The target is the FKBP-type prolyl isomerase domain of Helicobacter pylori trigger factor: DDKLTIDFEGFIDNAPFEGGKAENFNLILGSKQMLEDFEKALLGMQAGEEKEFPLTFPSKYHAEHLAGKEAFFKVKLHQIQAREML

The starting binder is a nanobody: EVQLVESGGGLVQAGGSLRLSCVASGIISNLDTMAWYRQPPGNERDWVATIEVFAVDYADSVKGRFTVSRDNAKNTLYLQMNSLEPEDTATYYCWDDDEKIWGQGTLVTVSS

Predicted starting complex, target first:
């Protein structure tokens, strides 16, 4: 349920791919906005931390040019905001 | 309430470039389920491009000439249009698929 503010950039065959980069993207953990494997890779990160990890797109991903592709992502975590329960 | 406001349209000669902006207000958006459409005069609204979390997809007629980008800090989606042709003349709209809303549109006129 935490909200993460991240930058990310993805690479396929050592080259960035269009649409694979974002800055100040707001990710709500558990919201299913993002691929589950992408979210899992961010678990345990602290604010200010950078992480690099592989990610294989699902074979039935809706963007056919990415489906089944092995990507590598670089992520920077700027901020973690805990969900406030009312 | 969420609103989308397009801007940047105008008159341009064939071969020219324009950059359109779509500013989302009311709710901060990741700009990750949005699209550009266009409506040529007297015709139906046609899909131009879609941006998602990791992907941008384009109609065949604009591939290589148009580029979508986003700036989440400004809640702005951009459409960079290069090598414009008279058939690109249309009112351009942005669409937010999560909110199911359209912008008001911005007119692009490409003269030969």
């Amino acid at each position: 349920d935490d909200k993460l503010t991240i930058d990310f950039e993805g690479f396929i065959d050592n080259a960035p791919f269009e649409g694979g980069k974002a800055e100040n993207f707001n990710l709500i953990l558990g919201s299913k906005q993002m691929l589950e494997d992408f979210e899992k890779a961010l678990l345990g990160m602290q604010a200010g931390e950078e992480k690099e990890f592989p990610l294989t797109f699902p074979s039935k991903y809706h963007a056919e040019h990415l489906a089944g592709k092995e990507a590598f992502f670089k992520v920077k975590l700027h901020q973690i905001q805990a969900r406030e329960m009312l | 309430e969420v609103q989308l406001v397009e801007s940047g349209g105008g008159l341009v000669q064939a071969g020219g470039s324009l950059r359109l902006s779509c500013v989302a207000s009311g709710i901060i958006s990741n700009l990750d389920t949005m699209a550009w459409y266009r409506q040529p005069p007297g015709n139906e609204r046609d899909w131009v491009a879609t941006i998602e979390v990791f992907a941008v997809d384009y109609a065949d007629s604009v591939k290589g000439r148009f580029t979508v980008s986003r700036d989440n800090a400004k809640n702005t989606l951009y459409l960079q249009m290069n090598s414009l042709e008279p058939e690109d003349t249309a009112t351009y709209y942005c669409w937010d698929d999560d909110e199911k809303i359209w912008g008001q549109g911005t007119l692009v006129t490409v003269s030969s």

Residues are numbered sequentially along each chain, with no antibody scheme. The site is a hydrophobic pocket lined by the target's Phe8, Met34, Leu35, Phe38, Phe57 and Phe73, with Glu18, His62 and the strand carrying Phe25 and Asn26 around it. At the outset, the nanobody's CDR2 reaches into the pocket while CDR1 lies against the strand. All structures and outcomes here are computed, with binding predicted from a model's assessment of the interface rather than measured.

## Step 1: Position 58

We begin with phenylalanine in place of Tyr58, a CDR2 residue that rests against the target's Glu18 and hydrogen-bonds to it. Computed binding goes down, and the parent sequence stays. The variant has no reliable pose, but losing the hydroxyl, a good partner for a carboxylate, is the likely cost.

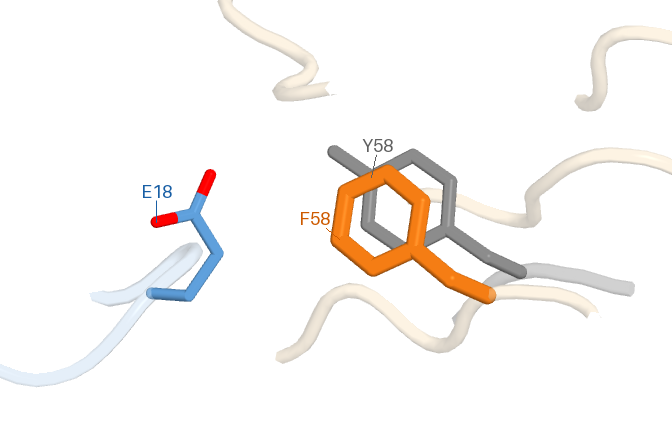
Phenylalanine (orange) in place of Tyr58 (gray), with the target's Glu18 (blue). Each close-up shows one of several predicted models, with close polar atoms joined by dashes; the text counts only contacts that most of the models share.

## Step 2: Position 54

Next comes glutamate in place of Phe54, the CDR2 residue touching all six of the target's pocket residues. This ranks far lower and is dropped. The model cannot place it with confidence, probably because burying a charge among nonpolar side chains costs hydration and returns little.

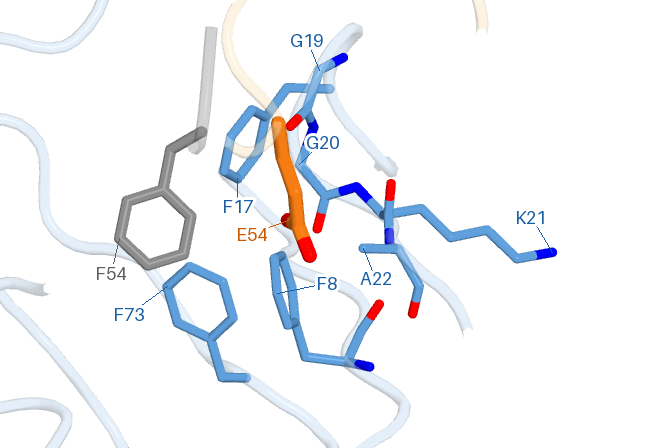
Glutamate in place of Phe54, overlaid on the parent pose, near the target's Phe8, Phe17 and Phe73.

## Step 3: Position 32

In CDR1 we have leucine in place of Asp32, which lies against the target's Phe25. The calculation strongly disfavors it, so aspartate stays. No dependable pose emerges. Leucine might seem a natural neighbor for an aromatic ring, but this spot may need something smaller or more polar.

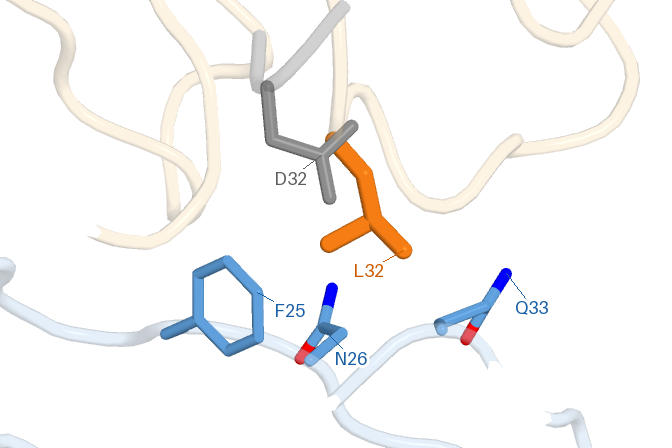
Leucine in place of Asp32, with the target's Phe25, Asn26 and Gln33.

## Step 4: Position 54

Now take tyrosine in place of Phe54, adding a hydroxyl to the ring in the target's pocket. It ranks lower and is set aside. The pose is uncertain, though the pocket plausibly lacks either room or a polar partner for the extra group.

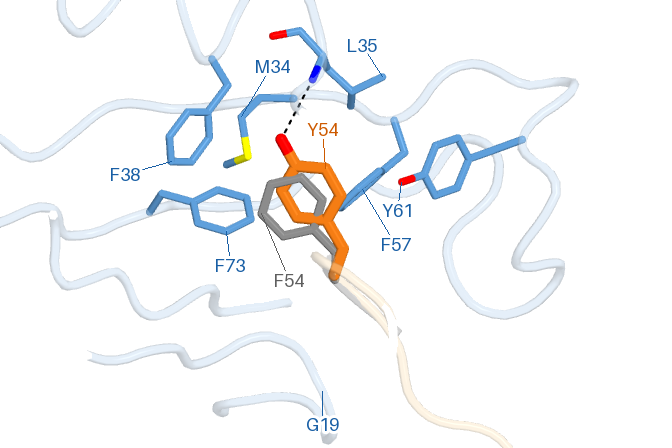
Tyrosine in place of Phe54, with target residues including Met34, Leu35, Phe38 and Phe73.

## Step 5: Positions 32, 53, 56 and 58

This step combines methionine in place of Asp32, leucine in place of Val53, isoleucine in place of Val56 and phenylalanine in place of Tyr58. On the target, Asp32 touches Phe25, Val53 touches Phe25 and Met34, and the other two meet Glu18. Computed binding falls sharply, leaving the parent sequence unchanged. There is no trustworthy pose, and although Phe58 was already disfavored alone, the larger loss cannot be assigned to one substitution.

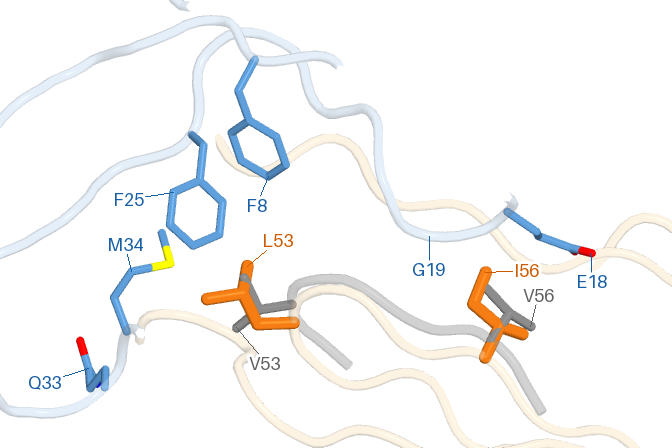
Leucine in place of Val53 and isoleucine in place of Val56, near the target's Glu18, Phe25 and Met34.

## Step 6: Positions 29, 53, 55 and 99

Here we have aspartate in place of Ser29, proline in place of Val53, asparagine in place of Ala55 and arginine in place of Glu99. Ser29 in CDR1 and Glu99 in CDR3 have no persistent target contacts. Val53 meets the target's Phe25 and Met34, while Ala55 only grazes its Glu18, Gly19, Ala63, His65 and Leu66. Computed binding goes up, and all four enter the parent sequence.

Asn55 forms a backbone-to-backbone hydrogen bond with the target's Gly19, hydrogen-bonds to its His65 and touches its Ala63. Pro53 keeps valine's partners, Asp29 meets the target's Ile28, and Arg99 has no lasting contact. Framework Asn72 gains a hydrogen bond to the target's Glu23 backbone and contact with its Phe25. Meanwhile Asn30 loses its contact with the target's Phe25 and its bond to the Asn26 backbone, and Tyr58 no longer packs against Glu18. The new bonds and a loop stiffened by proline could explain the gain, but no substitution is isolated.

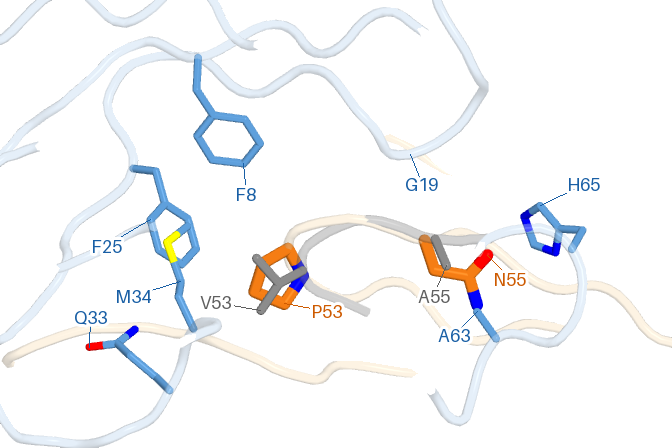
Proline in place of Val53 and asparagine in place of Ala55, with the target's Gly19, Phe25, Met34, Ala63 and His65.

## Step 7: Positions 32, 53, 54 and 55

The substitutions are tyrosine in place of Asp32, serine in place of Pro53, serine in place of Phe54 and aspartate in place of Asn55. Asp32 now touches the target's Gln33, while the CDR2 trio covers Phe25, the pocket, Gly19 and His65. The set ranks far lower and is discarded. No convincing pose is found. Serine would leave the pocket largely empty, one possible cause among several.

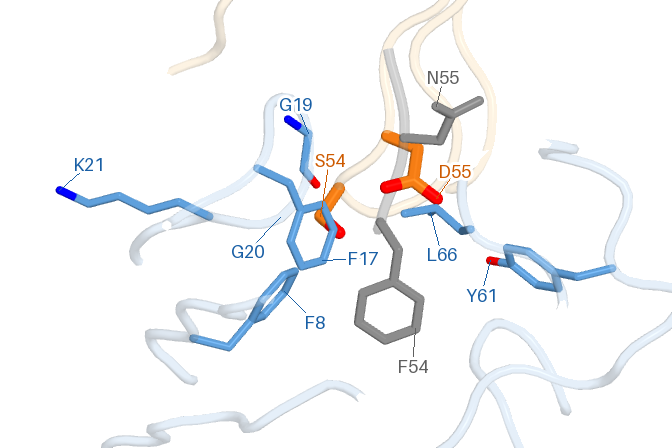
Serine in place of Phe54 and aspartate in place of Asn55, overlaid on the parent pose, near the target's Phe8, Gly19 and Leu66.

## Step 8: Positions 28, 29, 54 and 56

Consider glutamine in place of Ile28, serine in place of Asp29, tyrosine in place of Phe54 and glutamate in place of Val56. The outgoing residues respectively brush the target's Lys3, touch its Ile28, fill its pocket and rest on its Glu18. Down goes computed binding, by a wide margin, and none is kept. The pose is unresolved, but Tyr54 was disfavored before, and Glu56 might repel the target's Glu18.

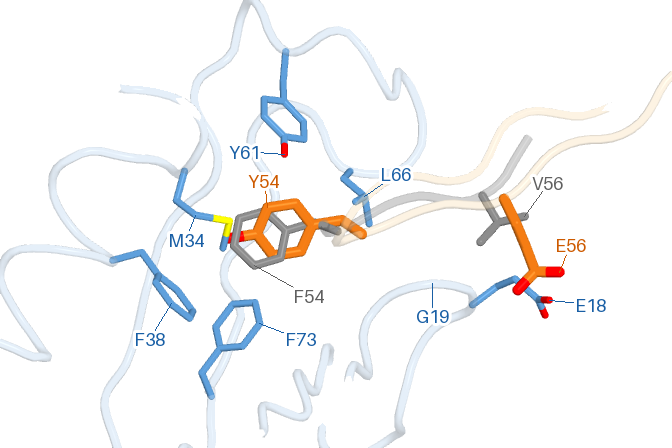
Tyrosine in place of Phe54 and glutamate in place of Val56, with the target's Glu18, Met34, Phe38 and Phe73.

## Step 9: Position 28

This time it is glutamate in place of Ile28, a CDR1 residue in marginal contact with the target's Lys3. The calculation disfavors it, and isoleucine remains. Glu28 hydrogen-bonds to that lysine through its own backbone, with no salt bridge. These contacts do not explain the decline.

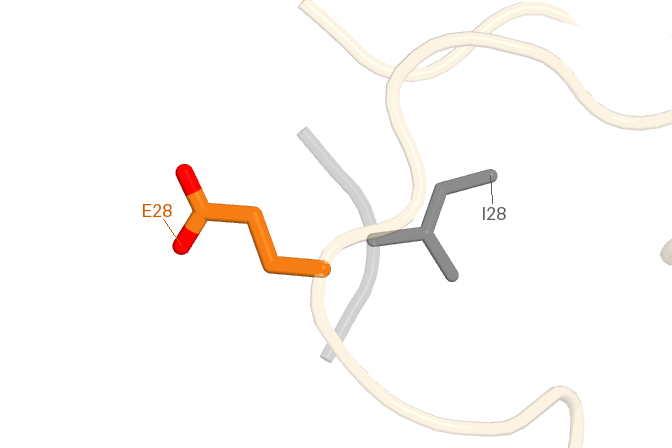
Glutamate in place of Ile28, with no target residue near enough to draw.

## Step 10: Positions 29, 53, 54 and 56

We turn to glutamate in place of Asp29, serine in place of Pro53, aspartate in place of Phe54 and leucine in place of Val56. The parent residues contact the target's Ile28, its Phe25 and Met34, its pocket and its Glu18, respectively. The variant ranks much lower and goes no further. It lacks a settled pose. A carboxylate at the pocket is suspect, as in step 2, though the others may contribute.

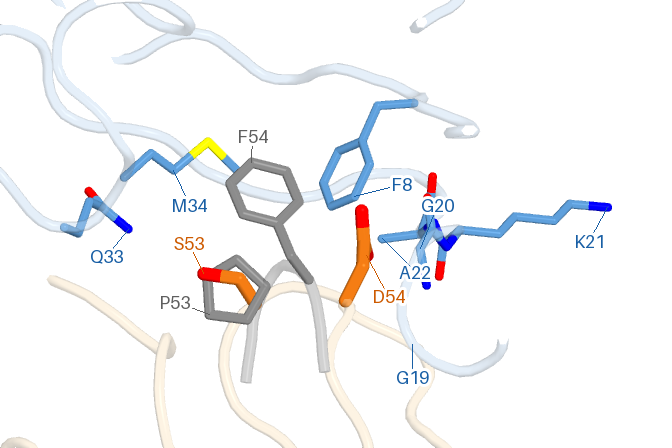
Aspartate in place of Phe54 and serine in place of Pro53, overlaid on the parent pose, near the target's Phe8, Gly19 and Met34.

## Step 11: Positions 32, 54, 55 and 56

This set has valine in place of Asp32, isoleucine in place of Phe54, isoleucine in place of Asn55 and proline in place of Val56. The old residues engage the target's Gln33, its pocket, its Gly19, Ala63 and His65, and its Glu18, in that order. The calculation heavily disfavors the combination, so the parent sequence stands. With no firm pose, we can only suggest that losing asparagine's amide or distorting CDR2 matters. Isoleucine at 54 cannot be judged separately.

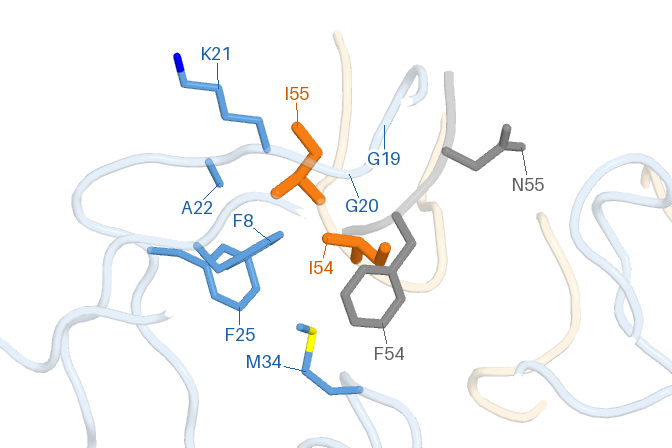
Isoleucine in place of both Phe54 and Asn55, with the target's Phe8, Gly19, Phe25 and Met34.

## Step 12: Position 32

The single substitution is threonine in place of Asp32, which touches the target's Gln33. It ranks higher and joins the parent sequence. Thr32 keeps that contact and also reaches the target's Phe25. Its methyl group may suit the ring while the side chain stays compact and polar, which leucine in step 3 was not.

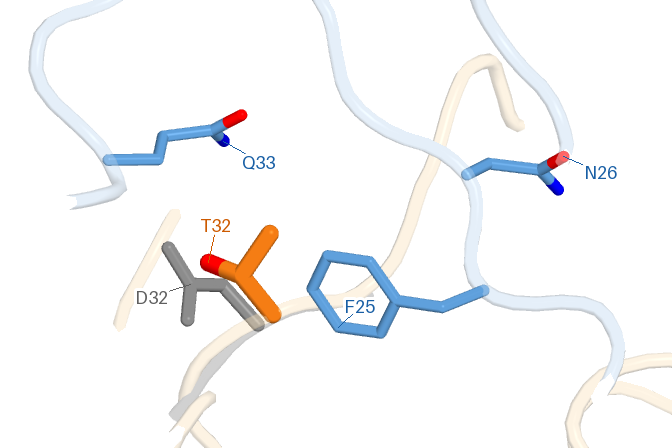
Threonine in place of Asp32, with the target's Phe25, Asn26 and Gln33.

## Step 13: Position 27

Also in CDR1 is leucine in place of Ile27, which has no consistent target contact. Computed binding goes down, so isoleucine is retained. Leucine makes no stable contact either, and the interface offers no explanation.

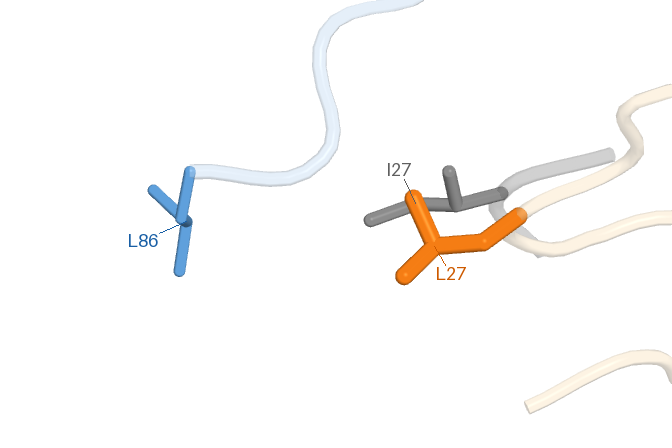
Leucine in place of Ile27, with the target's Leu86.

## Step 14: Position 57

In CDR2 we have leucine in place of Asp57, another residue without a regular target partner. The calculation disfavors the substitution, and it is left behind. Leu57 finds no steady partner, so any cause is probably indirect.

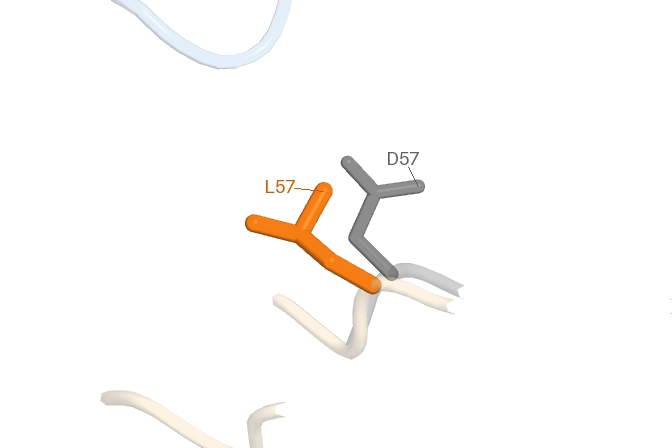
Leucine in place of Asp57, with no target residue close enough to show.

## Step 15: Positions 32, 33, 53 and 55

Here are aspartate in place of Thr32, valine in place of Thr33, valine in place of Pro53 and glycine in place of Asn55. Thr32 and Pro53 together cover the target's Phe25, Gln33 and Met34, Asn55 bonds to its Gly19 and His65, and Thr33 has no sustained contact. Computed binding drops steeply, and the parent sequence is kept. The pose is unreliable. Undoing Thr32 probably contributes, as might a more flexible CDR2.

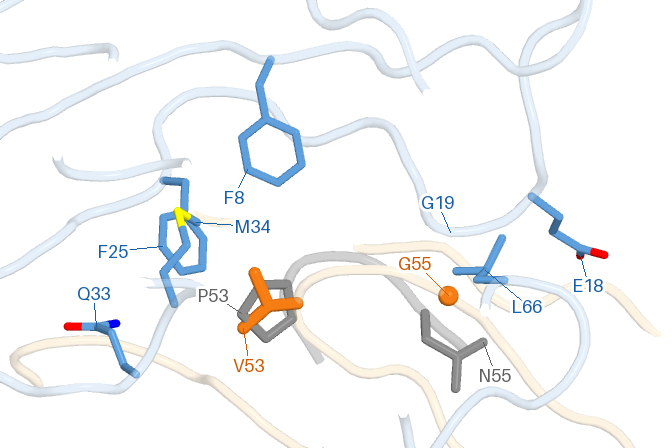
Valine in place of Pro53 and glycine in place of Asn55, with the target's Gly19, Phe25, Met34 and Leu66.

## Step 16: Position 54

Now comes leucine in place of Phe54, the occupant of the target's pocket. The calculation favors it, and it is carried forward. Leu54 touches the same six residues, while Asn55 gains contact with the target's Leu66 and Tyr58 again packs against its Glu18. A smaller nonpolar side chain may let the loop seat more closely, consistent with the lower ranking of bulkier tyrosine and charged glutamate.

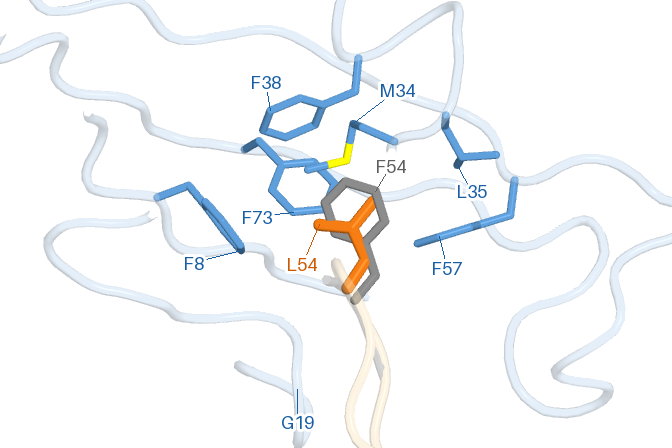
Leucine in place of Phe54, among the target's Phe8, Met34, Leu35, Phe38, Phe57 and Phe73.

## The resulting design

The highest-ranking sequence is: EVQLVESGGGLVQAGGSLRLSCVASGIIDNLTTMAWYRQPPGNERDWVATIEPLNVDYADSVKGRFTVSRDNAKNTLYLQMNSLEPEDTATYYCWDDDRKIWGQGTLVTVSS

It carries Asp29, Thr32, Pro53, Leu54, Asn55 and Arg99 from steps 6, 12 and 16. Its computed binding is far above the start's, and its interface is confidently predicted. In this model, Asp29 forms a salt bridge with the target's Arg83 and a backbone hydrogen bond to its Lys3, while Asn30 bonds to the target's Gln33 and Asn26 backbone.

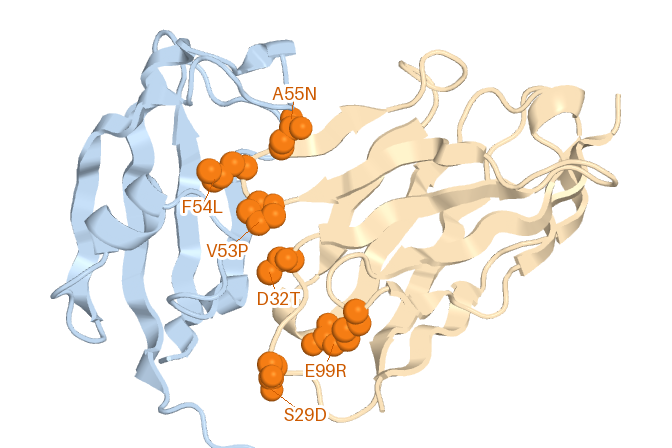
The final complex, with the target pale blue, the nanobody pale orange and side chains that differ from the start as orange spheres.

## What the target wants

The predictions favor a nonpolar side chain at nanobody position 54 to fill the pocket, with leucine ahead of phenylalanine. At 32 they favor small, polar threonine beside the target's Phe25 and Gln33, and at 58 a tyrosine whose hydroxyl can reach its Glu18. Pro53, Asn55 and Asp29 supply nonpolar packing, hydrogen bonds and a complementary charge, but are supported only as a group, along with Arg99. Asn30, Glu52 (bonded to the target's His62), Val56 and Asn72 complete the modelled interface, though none was varied alone.

The calculations argue against a charge or hydroxyl in the pocket, leucine at 32 and broad hydrophobic replacement around the rim. They also favor keeping Ile27, Ile28 and Asp57 over the alternatives tried, even though these residues make little or no contact with the target.